# Side-chain replacements in a minibinder for RecQ helicase

The target is the ATP-dependent DNA helicase RecQ from Mycolicibacterium bacteremicum.

Target sequence: MVRREIIDRLSLREPRVLASGFDRPNLCLQVRRHADDAGKRQAVLSATAELAGPVLLYTATRKDAERYAEELSSAGRSTAAYHAGMTARQRDAVHRRFRDDEVEIVAATLAFGMGVDKPNVRAVVHASIPGSLDGYYQQIGRGGRDGDPALALLF

Starting binder: GIPENTVYLFKENGKITLRDVNLNDPEQRKEVESGKDGVYSNQYAVHFVMLENKAKTGYDKDKLIEIAKKVFKDEEIRKSAIELVKEKYDEYHQ

Every structure and binding effect described here is a computed prediction, not a measurement.

## The binder's loops and strand pairing

Trial 1 makes K73M and E76A in the starting binder, our first working design, and predicted affinity decreases sharply. The binder's loop residue K73 only grazes target L18, A19 and S20, while E76, in helix 4, has no lasting target contact. The variant cannot be placed reliably, and such faint original contacts don't explain why.

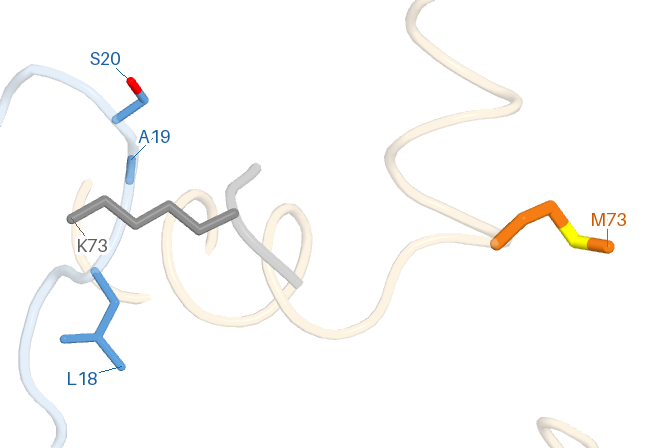
K73M, overlaid on the earlier pose near target L18, A19 and S20, with the old side chain gray, the new one orange and target residues blue. Here and below, any dashes link polar atoms that lie close in one sampled model; only those that persist from model to model count as bonds in the text.

Trial 2 combines E33M, G38N and K54G, leaving predicted affinity essentially unchanged. As the binder shifts, position 33 in its helix 1 trades a backbone hydrogen bond to target R9 for one to R13. Loop position 38 stays clear of the target. Glycine at 54, in helix 2, loses lysine's hydrogen bond to the target's G131 backbone, though new contacts from binder Y44 and M50 may compensate. Nothing is carried forward.

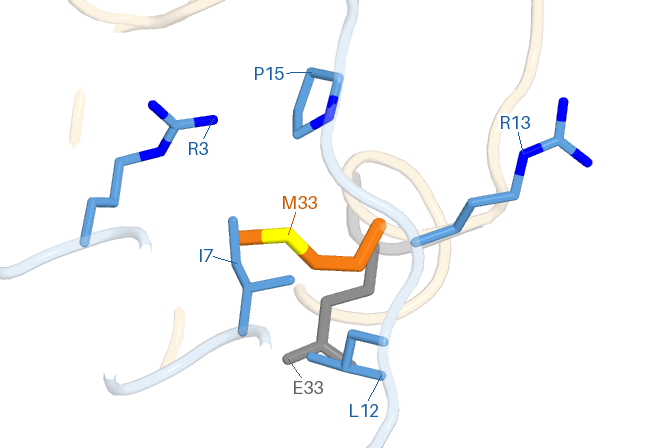
E33M near target L12, R13 and P15, with the old binder overlaid on the new pose.

With V7D and V49W, trial 3 comes out far behind in the prediction and yields no trustworthy pose. Binder V7, in strand 1, pairs backbone to backbone with target V31 and rests against V31 and R33. Binder V49 meets the same V31 from helix 2. A charge or a bulky ring could each disrupt this cluster of valines, so both valines stay.

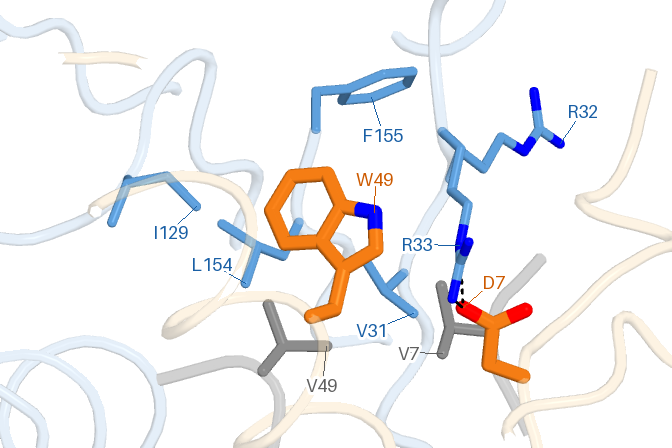
V7D and V49W beside target V31, R33 and I129.

Predicted affinity decreases in trial 4, which pairs D20Q with Q43D, and the placement becomes uncertain. Binder D20, in strand 2, forms a salt bridge with target R33 that neutral glutamine cannot reproduce. Binder Q43, in helix 2, lies lightly against target R16, V17, L18 and L29, mostly greasy company for an aspartate. Either replacement could be responsible, and neither is kept.

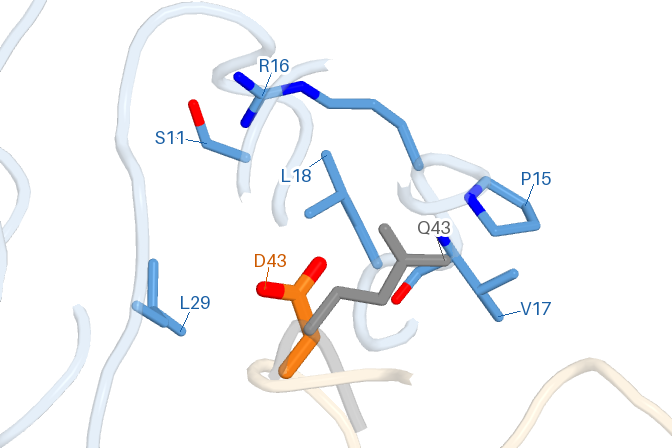
Q43D near target R16, V17, L18 and L29.

## The N-terminus and the approach to helix 2

Trial 5 introduces E4R and N42I and comes out behind in the prediction. Binder E4 has a salt bridge to target R32 and a hydrogen bond to H34, whereas arginine only brushes R32. In helix 2, position 42 moves from target Q30 to L29. The binder shifts, its N5 loses backbone pairing with target R33, and its V46 leaves L29 and Q30. That loosening may explain the decrease, and the working design stays as it is.

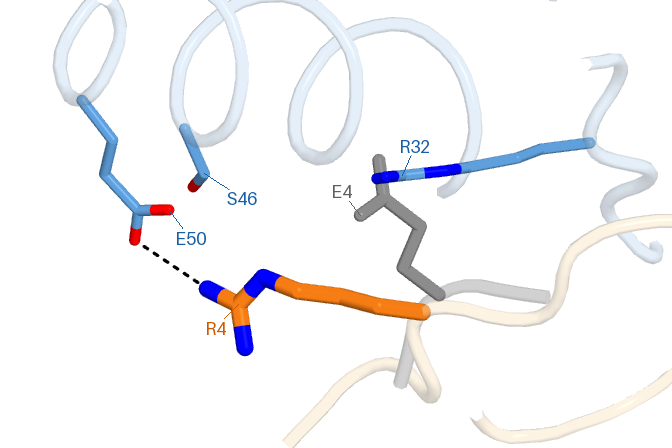
E4R near target R32, with the old binder overlaid on the new pose.

S41A and D74L, in trial 6, bring a large decrease in predicted affinity, with no dependable pose. Both sit in binder loops: S41 skims target S11 and L12, and D74 has no persistent contact. The interface offers little explanation, although serine and aspartate often stabilize the starts of helices, so the binder's own shape may suffer. Both replacements are dropped.

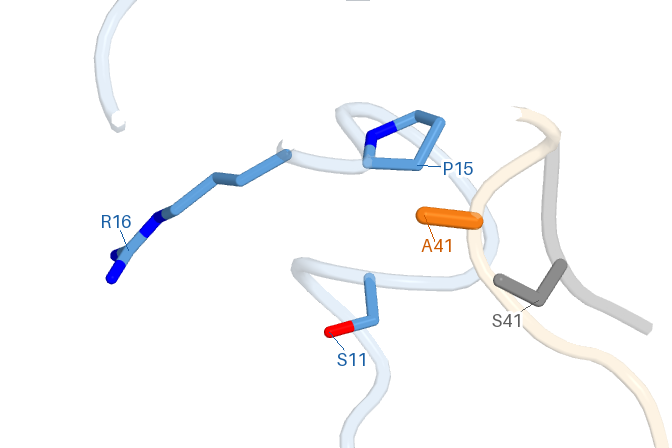
S41A, overlaid on the earlier pose near target S11, P15 and R16.

Trial 7 tries K11Q, L18R and V39I, and the prediction is about level. Binder positions 11, in strand 1, and 39, in a loop, make no regular target contact before or after. In strand 2, arginine replaces a leucine that grazes target R33, bringing two positive charges together. The pose moves, costing binder E52 its salt bridge with R33 and binder N42 its contact with Q30. These losses seem tolerable, but the set is not adopted.

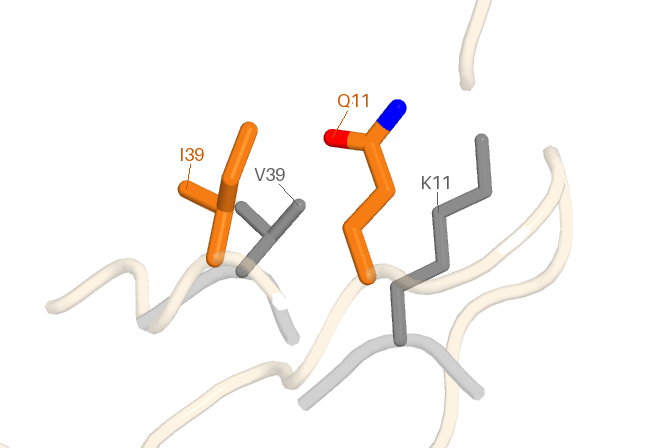
V39I and K11Q, with the old binder overlaid on the new pose and no target residue close enough to draw.

In trial 8, I2V and N42G increase predicted affinity. Binder I2, in the opening loop, brushes target G39 and Q42, and valine loses even that. Glycine at 42 gives up asparagine's packing against target Q30 and only skims L29, while the binder resettles with its V49 against target I129. Removing a side chain may let helix 2 seat better, although the effect of I2V cannot be separated out. Both enter the working design.

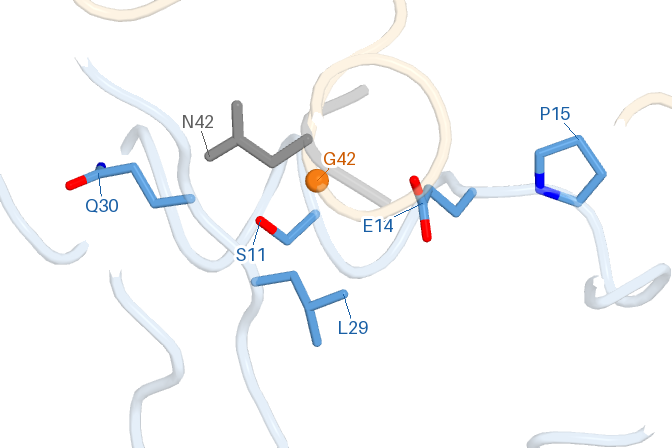
N42G near target L29 and Q30.

Trial 9 adds I16L and Q43I and comes out ahead in the prediction. Binder position 16, in strand 2, is off the interface with either residue. In the working design, Q43 lies against target L18, L29 and Y137 and hydrogen-bonds to Y137. Isoleucine gives up Y137 and nestles among L18, F22 and L29, while the shift takes binder V49 off I129. Matching a hydrophobic side chain to a hydrophobic patch is the likely benefit, though it is not tested alone. Both replacements are kept.

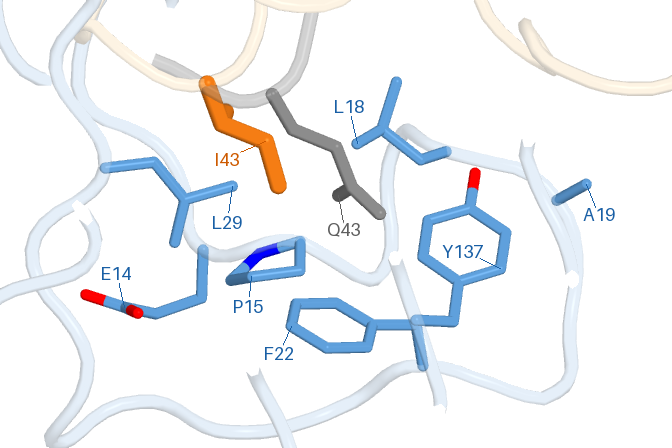
Q43I among target L18, F22, L29 and Y137.

With G38F and I77G, predicted affinity decreases in trial 10. Neither binder site, in a loop and helix 4 respectively, holds a target contact before or after. The pose changes nonetheless: binder V46 leaves target Q30, M50 exchanges L154 for S132, and H47 reaches L133. An indirect effect is plausible, since glycine tends to weaken a helix. The pair is set aside.

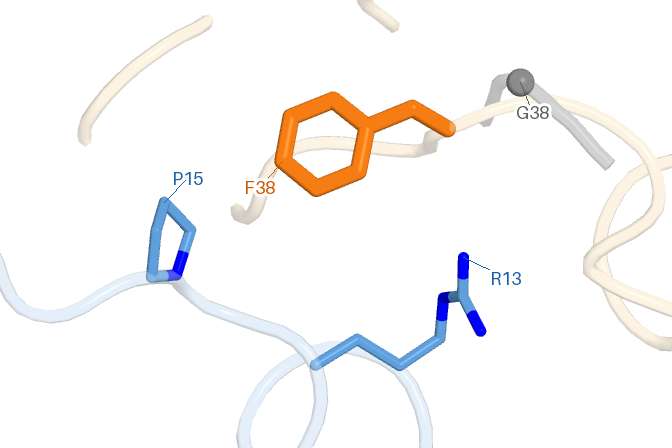
G38F near target R13 and P15, with the old binder overlaid on the new pose.

## Helix 2 and the surrounding contacts

Trial 11 combines E4R, N53H and K54W, and predicted affinity increases. Binder position 4 again loses its salt bridge to target R32, and histidine at 53 rests on target I129 as asparagine did. Where binder K54 offers just a hydrogen bond to the G131 backbone, tryptophan bonds to the P130 backbone and spreads across G131, S132 and L133. In the adjusted pose, binder M50 trades target P130 and L133 for I129, and I43 leaves L18. The broad indole ring is the most plausible source of the gain, though that is an inference from a triple change. All three join the working design.

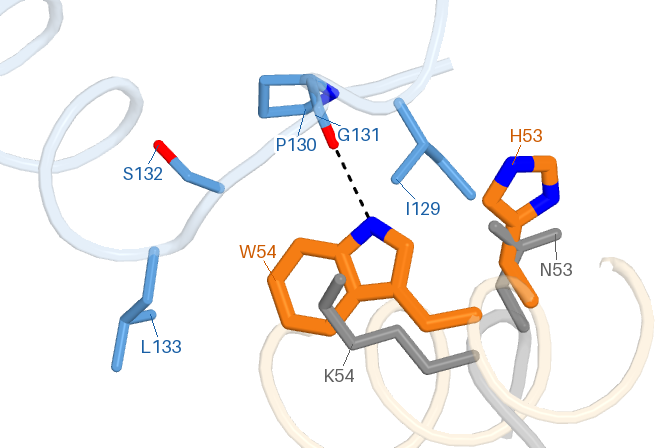
K54W and N53H against the target loop from I129 to S132 and neighboring L133.

R4H with E33L, trial 12, makes no appreciable difference to predicted affinity. Histidine at binder position 4 sits more fully against target R32 than arginine does. Leucine at 33 brushes target I6 and L10, where glutamate has no lasting contact, and binder M50 regains target P130. These additions appear to count for little, and the working design is unchanged.

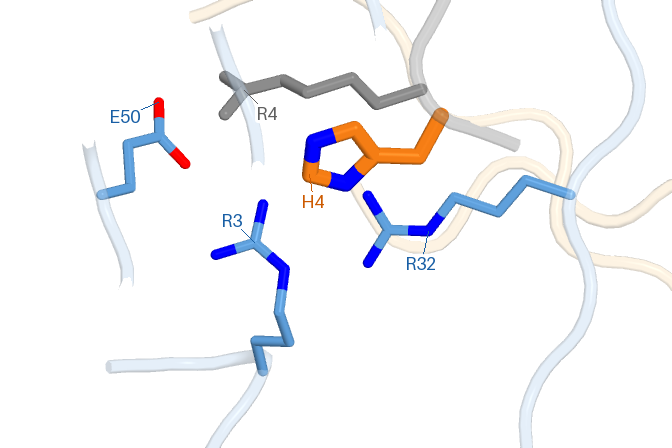
R4H near target R3 and R32.

Trial 13, carrying Y40T, I43W and V46M, falls far behind in the prediction. Binder loop position 40 swaps light contact with target R13 and R16 for light contact with L12. Tryptophan at 43 keeps target L29 and adds P15 and A19. Methionine at 46 retains L29 and Y136 but loses valine's hold on Q30 and V31. Larger side chains may fit poorly between helix 2 and the target strand, though no single replacement can be blamed. None is retained.

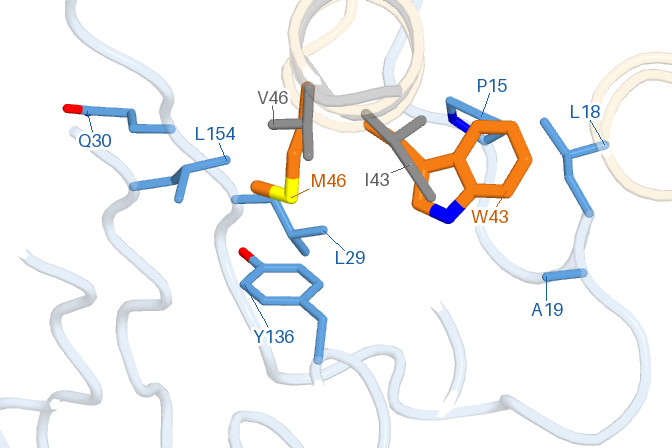
V46M and I43W near target P15, A19, L29, Q30 and Y136.

Predicted affinity decreases steeply in trial 14, with Y8W and V71Y. In binder strand 1, position 8 goes from grazing target Q30 to resting on L10. In helix 3, V71 only skims target V17, L18, L133 and Y137, whereas tyrosine presses against S20, L133 and Y137 and hydrogen-bonds to D134. The fuller contacts don't account for the loss, which might reflect strain from the larger rings. Both are discarded.

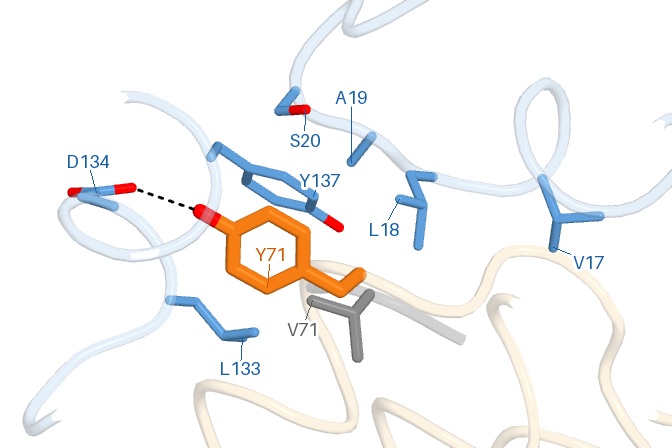
V71Y near target S20, L133, D134 and Y137.

Trial 15 makes T6D, V7I and E33L and comes out far behind in the prediction. Binder T6 lies against target Q30 and hydrogen-bonds to R32, while aspartate instead forms salt bridges with R3 and R32. Isoleucine at 7 preserves valine's contacts, and leucine at 33 reaches target I6. However, binder N5 loses its backbone pairing with target R33. Since E33L also appears in the level trial 12, suspicion falls on the strand replacements, and aspartate is generally a poor strand former. The working design stands.

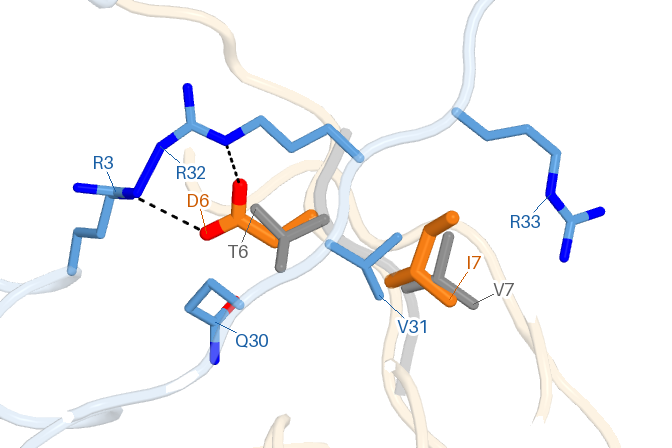
V7I and T6D beside target R3 and the strand from Q30 to R33.

## The complete interface

The best design overall comes from trial 11 and carries I2V, E4R, I16L, N42G, Q43I, N53H and K54W. Its predicted affinity is far above that of the starting binder, and its interface is modelled with confidence.

Final binder: GVPRNTVYLFKENGKLTLRDVNLNDPEQRKEVESGKDGVYSGIYAVHFVMLEHWAKTGYDKDKLIEIAKKVFKDEEIRKSAIELVKEKYDEYHQ

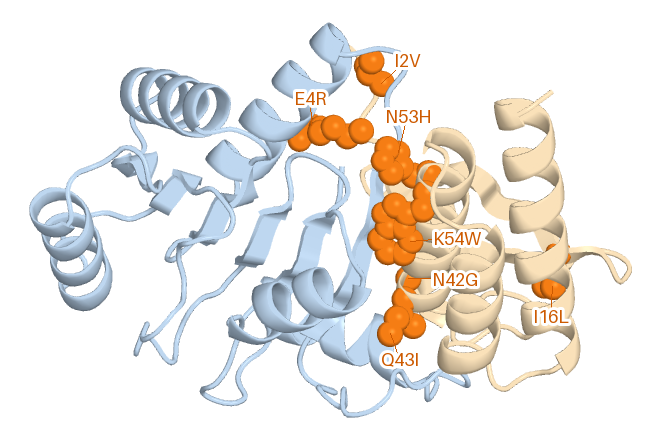
The final complex, with the target pale blue, the binder pale orange and side chains that differ from the start shown as orange spheres.

For this target, the predictions favor a binder strand paired with the target's Q30 to R33 stretch. Binder N5 and V7 supply the backbone hydrogen bonds, T6 provides a small polar side chain toward R32, and acidic D20 meets R33.

Alongside that strand, they favor glycine at binder position 42 and compact hydrophobic residues at I43, V46 and V49, covering target L29 and V31. Binder Y44 rests on target R16 and V17, H47 hydrogen-bonds to Y137, and flexible M50 reaches I129, Y136 and L154. Farther along helix 2, the rings of H53 and W54 cover target I129 to L133.

The predictions argue against acidic residues at binder positions 6, 7 and 43, extra bulk at 8, 43, 46, 49 and 71, and stripping polar residues from the loops at 41, 73 and 74. Each caution comes from combined replacements, so it is provisional. Added contacts or salt bridges do not reliably raise predicted affinity, and preserving the strand pairing and the fit of helix 2 appears to matter more.